Client: The target is a DUF4377 domain-containing protein from Gammaproteobacteria, with this sequence: MKPLFLGATAALLLSACQSAPAPSRGETLYVNSQLVHCVGVGPMKCMQVRSDEQQPWTLFYQQIEGFQFEPGYRYQLTVSKEQLTNVPADAPSLRYQLIEVVSKVASK

The starting nanobody is: EVQLVESGGGLVQPGRSLTLSCAASGFTIRGLVLGWYRQAPGKQRELVAAIRKGNSVPADSVKGRFTISRDNAKNSIYLQMNSLRPEDTALYYCAAQRINTPDQYWGQGTQVTVSS

Consultant: Every structure and binding outcome we discuss is inferred by computation, not measured.

Client: Numbering sequentially along each chain, what does the swap I99R do in the binder's CDR3?

Consultant: It is predicted to bind worse. The isoleucine rests against the target's G40 and Y61, and its backbone hydrogen-bonds to Q62. The arginine variant cannot be placed reliably on the target, so the cause is unclear. The start remains the working design.

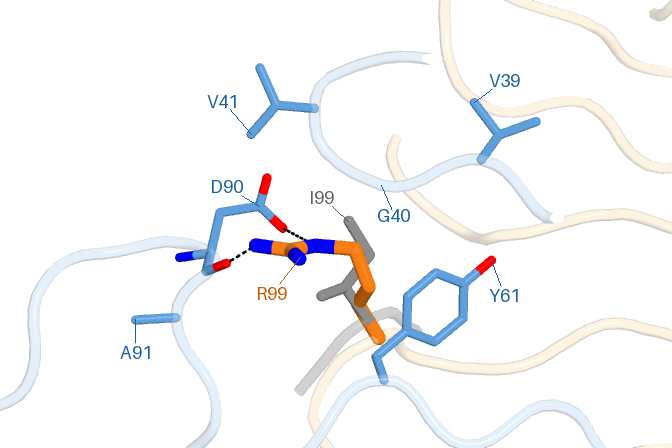
I99R with target residues V39, G40, V41, Y61, D90 and A91, showing the old side chain in gray, the new in orange and the target's residues in blue. Dashes in these pictures mark polar contacts in a single prediction; a bond that most other predictions lack is treated as absent in the text.

Client: What about V33I in CDR1?

Consultant: Predicted binding is essentially unchanged. Both side chains lean on the target's Y61, and the extra carbon finds no new partner. Valine stays.

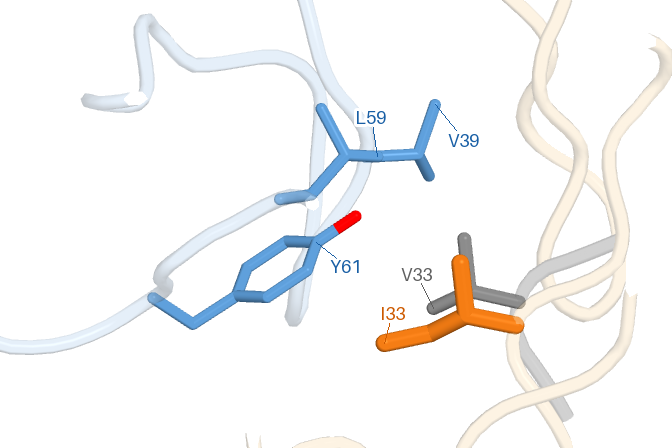
V33I beside target residues V39, L59 and Y61.

Client: And V33Y, K53A and N100F together, one in each CDR?

Consultant: That variant comes out far behind in the prediction. In the working design, V33 meets the target's Y61, K53 grazes its D90, and N100 touches its P92 while bonding through the backbone to Q62 and S93. Two new aromatic rings may crowd the interface, but without a dependable structure or separate swaps, none can be singled out.

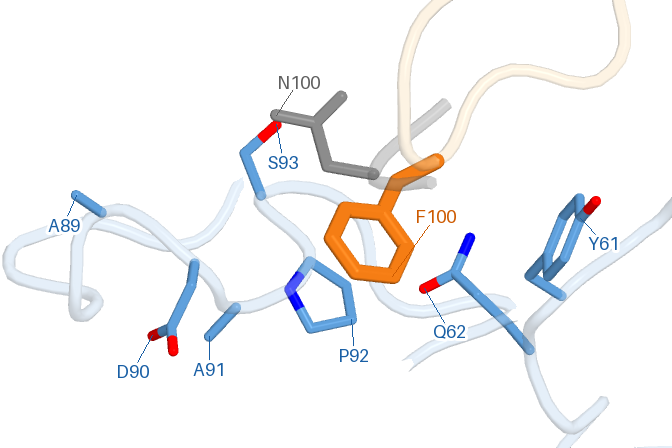
N100F among target residues Y61, Q62, A89, D90, A91, P92 and S93.

Client: How does Q104T in CDR3 fare?

Consultant: Predicted binding is improved. Like glutamine, threonine lies against T58 in a target loop. The binder's W106 now reaches T58 too, although its V57 loses the target's P43. The shorter side chain may leave the tryptophan room to settle. Q104T joins the working design.

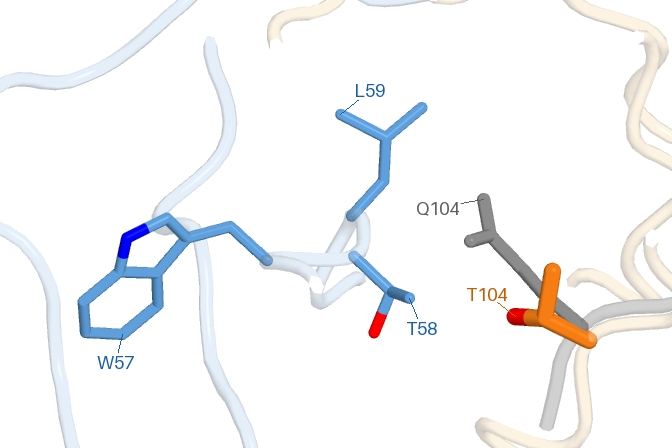
Q104T with target residues W57, T58 and L59.

Client: On that background, what does N100S do?

Consultant: It comes out ahead in the prediction. Serine gives up asparagine's packing against the target's P92 and S93, keeps the backbone hydrogen bonds to S93, and gains one to Q62. A small side chain plausibly lets the main chain sit better between these target loops. N100S is carried forward.

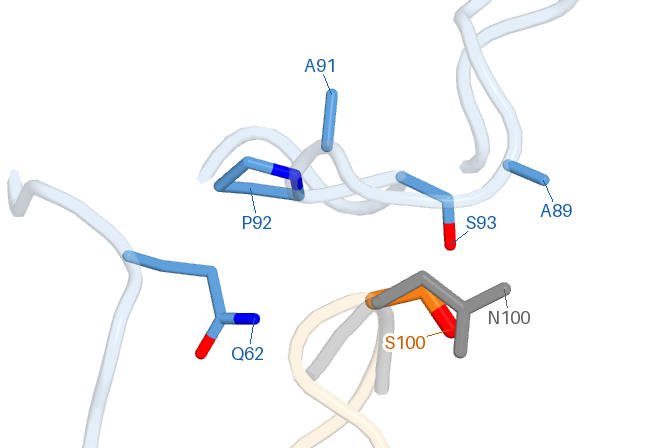
N100S near target residues Q62, A89, A91, P92 and S93.

Client: Suppose R52F in CDR2 comes with I99K and S100L.

Consultant: The combination is predicted to be very damaging. Phenylalanine still touches the target's V39, but cannot reproduce arginine's salt bridge to D90 or hydrogen bond to the G40 backbone. The binder's K99 retains only Y61 among isoleucine's target partners, and L100 loses the bonds to the target's S93. Any of these losses could contribute.

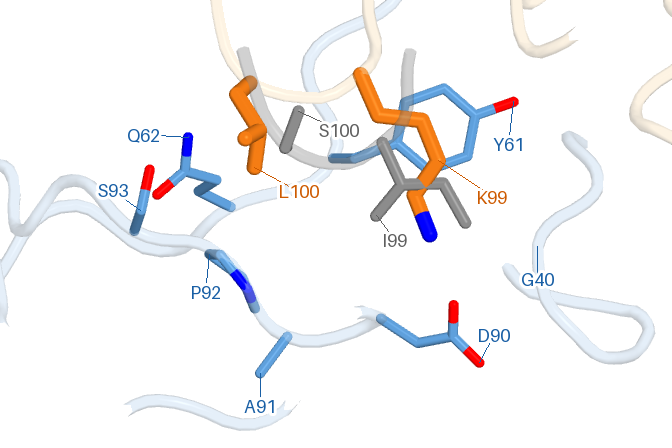
S100L and I99K with target residues G40, Y61, Q62, D90, A91, P92 and S93.

Client: What of I99H, S100L and P102N, all in CDR3?

Consultant: Predicted binding is sharply reduced. The working design's I99 sits among the target's G40, Y61, A91 and P92, while its S100 supplies backbone bonds and its P102 skims the surface. No trustworthy arrangement emerges for the variant, so I cannot say which contacts survive.

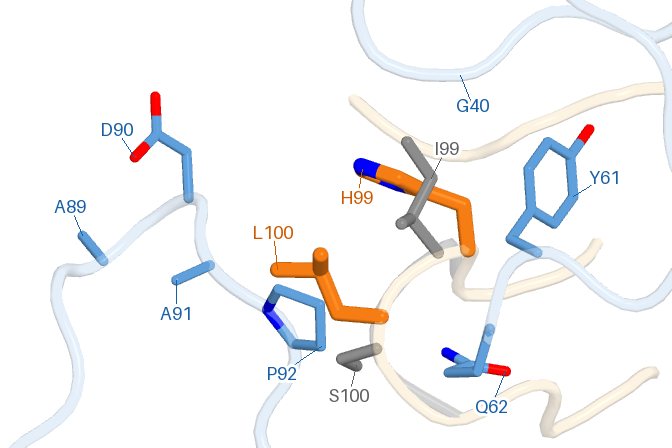
S100L and I99H with target residues G40, Y61, Q62, A89, D90, A91 and P92.

Client: And P102S alone?

Consultant: It is predicted to bind much worse. Proline only brushes the target around F60, whereas serine hydrogen-bonds to the target's Q62 and the backbone of Y61. Those gains do not explain the result. Proline restricts the backbone, so it may help hold CDR3 in a useful shape.

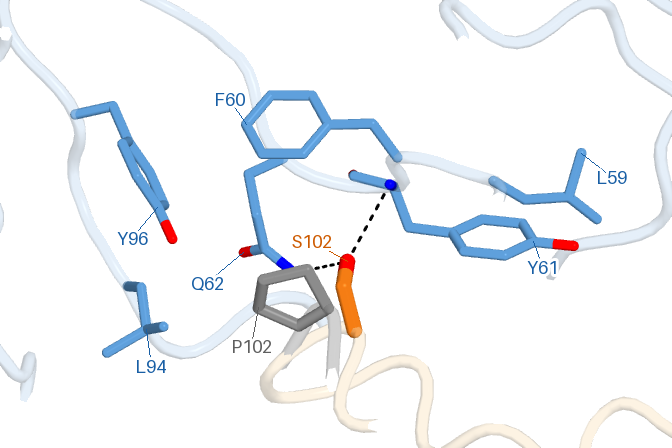
P102S facing target residues L59, F60, Y61, Q62, L94 and Y96.

Client: What happens with I99W?

Consultant: This swap is predicted to be very harmful. Tryptophan keeps isoleucine's packing partners and adds the target's V41 and D90, but the backbone bond to Q62 disappears. The bulky ring may push the binder's loop out of position even as it touches more of the target.

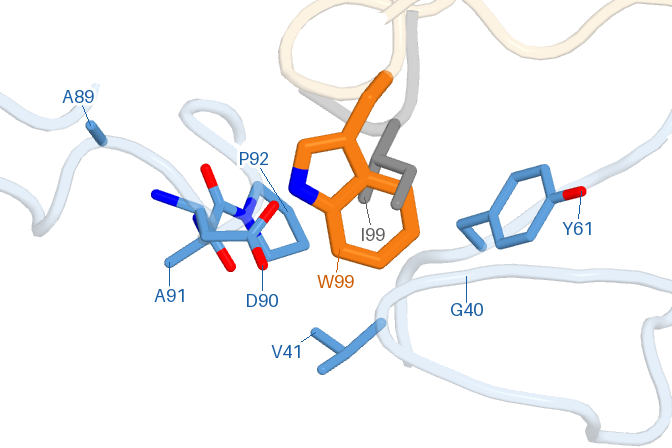
I99W among target residues G40, V41, Y61, A89, D90, A91 and P92.

Client: How about R52G?

Consultant: It falls far behind in the prediction. Glycine hardly reaches the target's V39, and the bonds to G40 and D90 vanish. The binder's neighboring K53 loses its own salt bridge to D90 as well. This suggests that arginine's reach and positive charge help anchor CDR2.

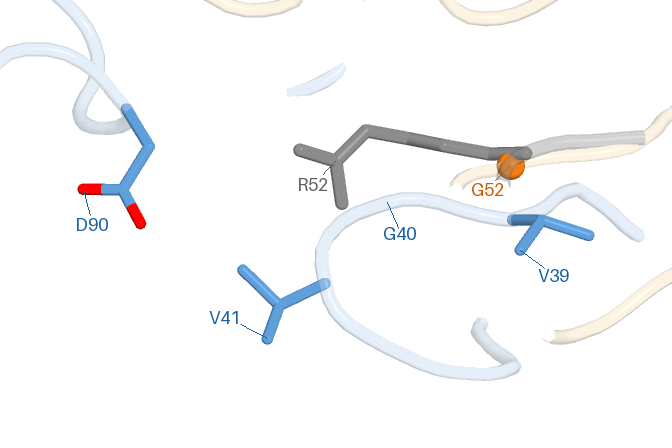
R52G opposite target residues V39, G40, V41 and D90.

Client: Back in CDR3, what does T101P do?

Consultant: Predicted binding is greatly reduced. Threonine rests on the target's L94, and the proline variant has no reliable bound structure. Proline removes a backbone hydrogen-bond donor and could distort the loop here, though that is conjecture.

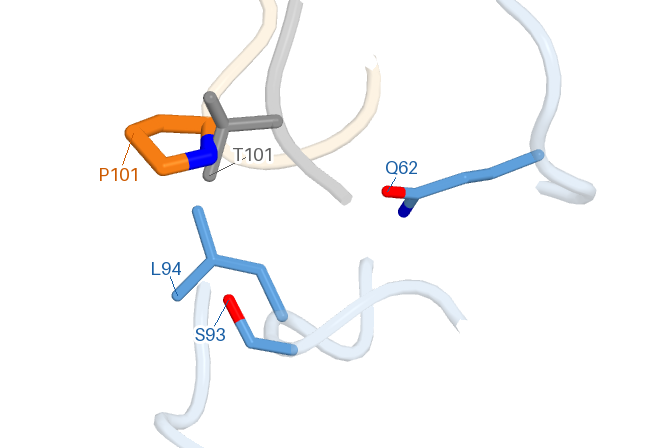
T101P beside target residues Q62, S93 and L94.

Client: Take N55S in CDR2 with I99L and P102Y.

Consultant: That variant is predicted to bind worse. The new tyrosine spreads over the target's F60, Y61, Q62 and P92, but serine loosens asparagine's contact with its P43, and leucine no longer reaches its A91 or P92. Binder positions 99 and 100 both lose their backbone bonds to Q62, so accommodating the ring may come at the loop's expense.

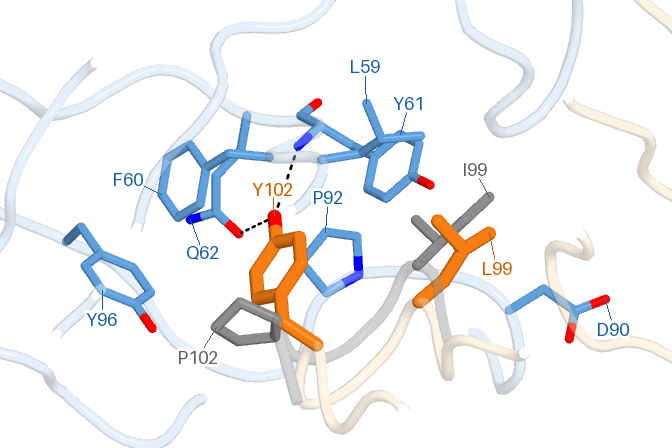
I99L and P102Y with target residues L59, F60, Y61, Q62, D90, P92 and Y96.

Client: And R52G, N55G and P102L?

Consultant: Together they are predicted to be harmful. Leucine nestles against the target's F60, Y61 and Y96, but the glycines surrender contacts with its G40, D90 and P43, and the backbone bonds to Q62 go again. The setback is smaller than with R52G alone, so the accompanying swaps may partly compensate.

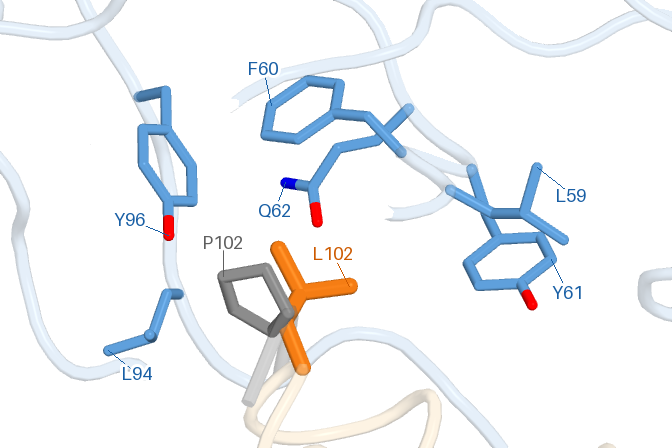
P102L facing target residues L59, F60, Y61, Q62, L94 and Y96.

Client: What if R52N accompanies the CDR3 swaps Q97W and S100L?

Consultant: The prediction puts it far behind. Asparagine preserves the bond to the target's G40 but has no charge to pair with D90. Tryptophan trades a bond to the target's L59 backbone for packing on L59 and Y61 and a bond to Y61. Leucine touches the target loop from D90 to P92 but loses the bonds to Q62 and S93. Added nonpolar contact apparently cannot replace these polar links.

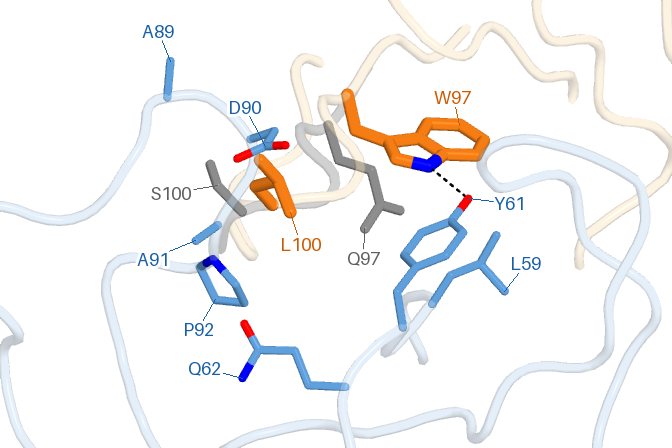
S100L and Q97W with target residues L59, Y61, Q62, A89, D90, A91 and P92.

Client: How do I99R, S100T and T104Q fare together?

Consultant: They are predicted to bind far worse. Arginine bonds to the backbone of the target's D90 but lacks isoleucine's contacts with A91 and P92, and neither it nor T100 bonds to the target's Q62. Glutamine still meets the target's T58, though it undoes an earlier gain. The blame may be shared.

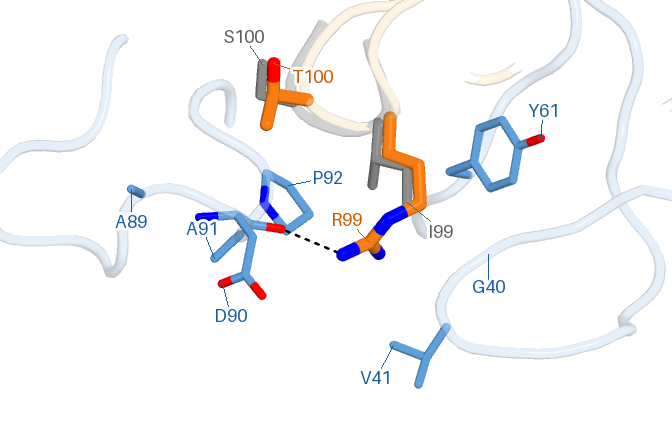
I99R and S100T with target residues G40, V41, Y61, A89, D90, A91 and P92.

Client: What about V33L?

Consultant: It is predicted to be highly damaging. Leucine touches the target's Y61 just as valine does. Elsewhere, the binder's N55 loses the target's P43 and its L47 gains L59, which hardly explains so large a drop. Since isoleucine is tolerated, branching close to the backbone may matter here.

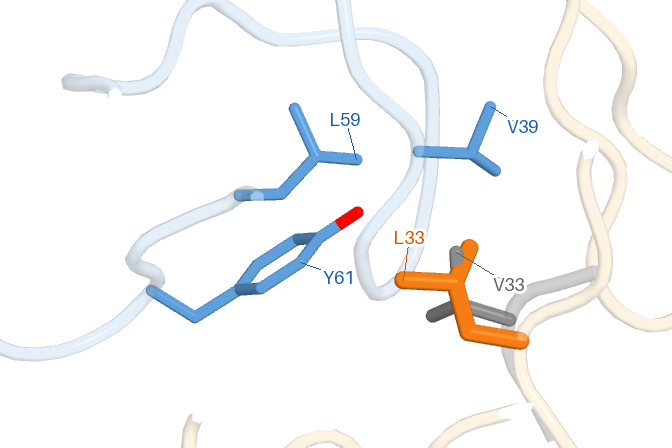
V33L beside target residues V39, L59 and Y61.

Client: And N55Y with I99R and T104P?

Consultant: This set is predicted to be advantageous. Tyrosine extends asparagine's contact with the target's P43 to V39 and G42. Arginine gives up the target's A91 and P92 but forms a salt bridge to D90, keeping G40, Y61 and the backbone bond to Q62. Proline stays on the target's T58, and the binder's nearby P102 gains a backbone bond to T58 and contact with V49. Some links go, including the one between the binder's K53 and D90.

No swap can take the credit alone, and the earlier I99R variants suggest that arginine depends on its neighbors. All three enter the working design.

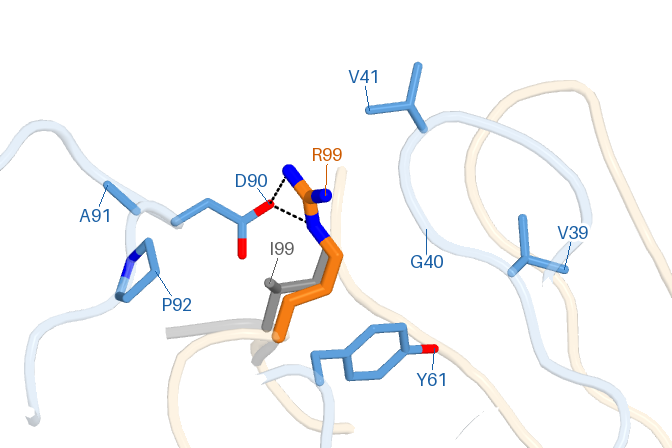
I99R among target residues V39, G40, V41, Y61, D90, A91 and P92.

Client: From there, what does R52E do?

Consultant: Predicted binding is severely reduced. Glutamate keeps contact with the target's V39 but loses G40 and the salt bridge to D90. Its negative charge probably also repels that aspartate. Arginine stays.

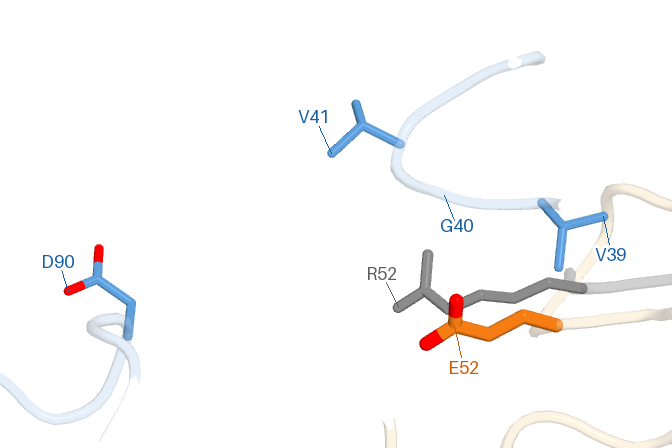
R52E opposite target residues V39, G40, V41 and D90.

Client: And Y55L?

Consultant: It is predicted to be tolerated, with no clear gain. Leucine covers the same target residues as tyrosine, V39, G42 and P43, suggesting that this patch needs nonpolar bulk more than an aromatic ring. The working design keeps tyrosine.

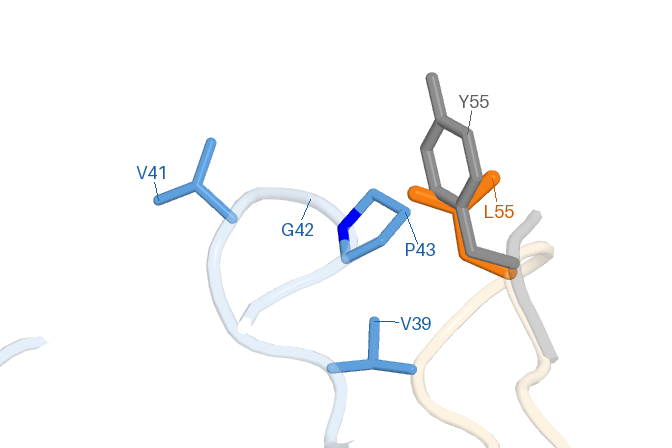
Y55L against target residues V39, V41, G42 and P43.

Client: Which design is best overall?

Consultant: The one carrying N55Y, I99R, N100S and Q104P relative to the start. It is predicted to bind far better than the starting nanobody, with a confidently modelled interface. Its sequence is: EVQLVESGGGLVQPGRSLTLSCAASGFTIRGLVLGWYRQAPGKQRELVAAIRKGYSVPADSVKGRFTISRDNAKNSIYLQMNSLRPEDTALYYCAAQRRSTPDPYWGQGTQVTVSS

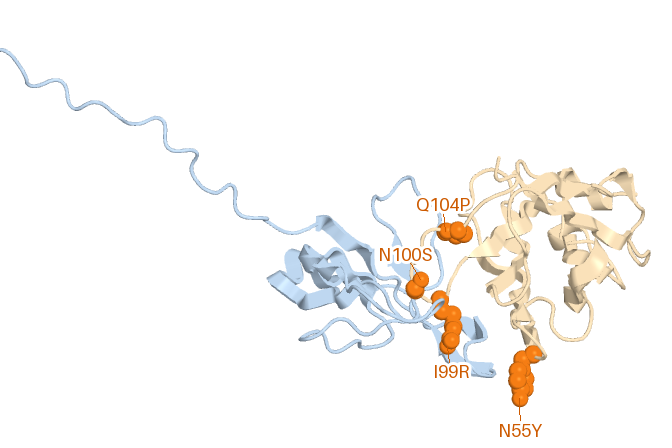
The whole final complex, with the target pale blue, the binder pale orange and the side chains that differ from the start as orange spheres.

Client: So what does this target want from a binder?

Consultant: In CDR2, the predictions favor arginine at 52, linking the target's G40 backbone and D90; every variant replacing it falls behind. They also favor a sizable side chain, tyrosine or leucine, at 55, covering the target's V39 and P43 alongside the binder's V57.

In CDR3, they favor a small serine at 100, threonine at 101 and proline at 102, with the backbone bonds to the target's Q62 intact. Position 104 suits a compact residue against the target's T58. Position 99 suits isoleucine, or arginine in the company of Y55, S100 and P104. In CDR1, valine or isoleucine at 33 fits the target's Y61. The binder's framework residues Q44, R45, L47 and W106 hold the target stretch from P56 to L59, though no swap tests them.

The predictions argue against leucine at 33, tryptophan at 99, proline at 101 and serine at 102. Larger residues at 100 and 102 also look unfavorable, although they appear only in combinations. Extra contacts seem a poor trade when they cost the salt bridge from R52 or CDR3's backbone bonds to Q62.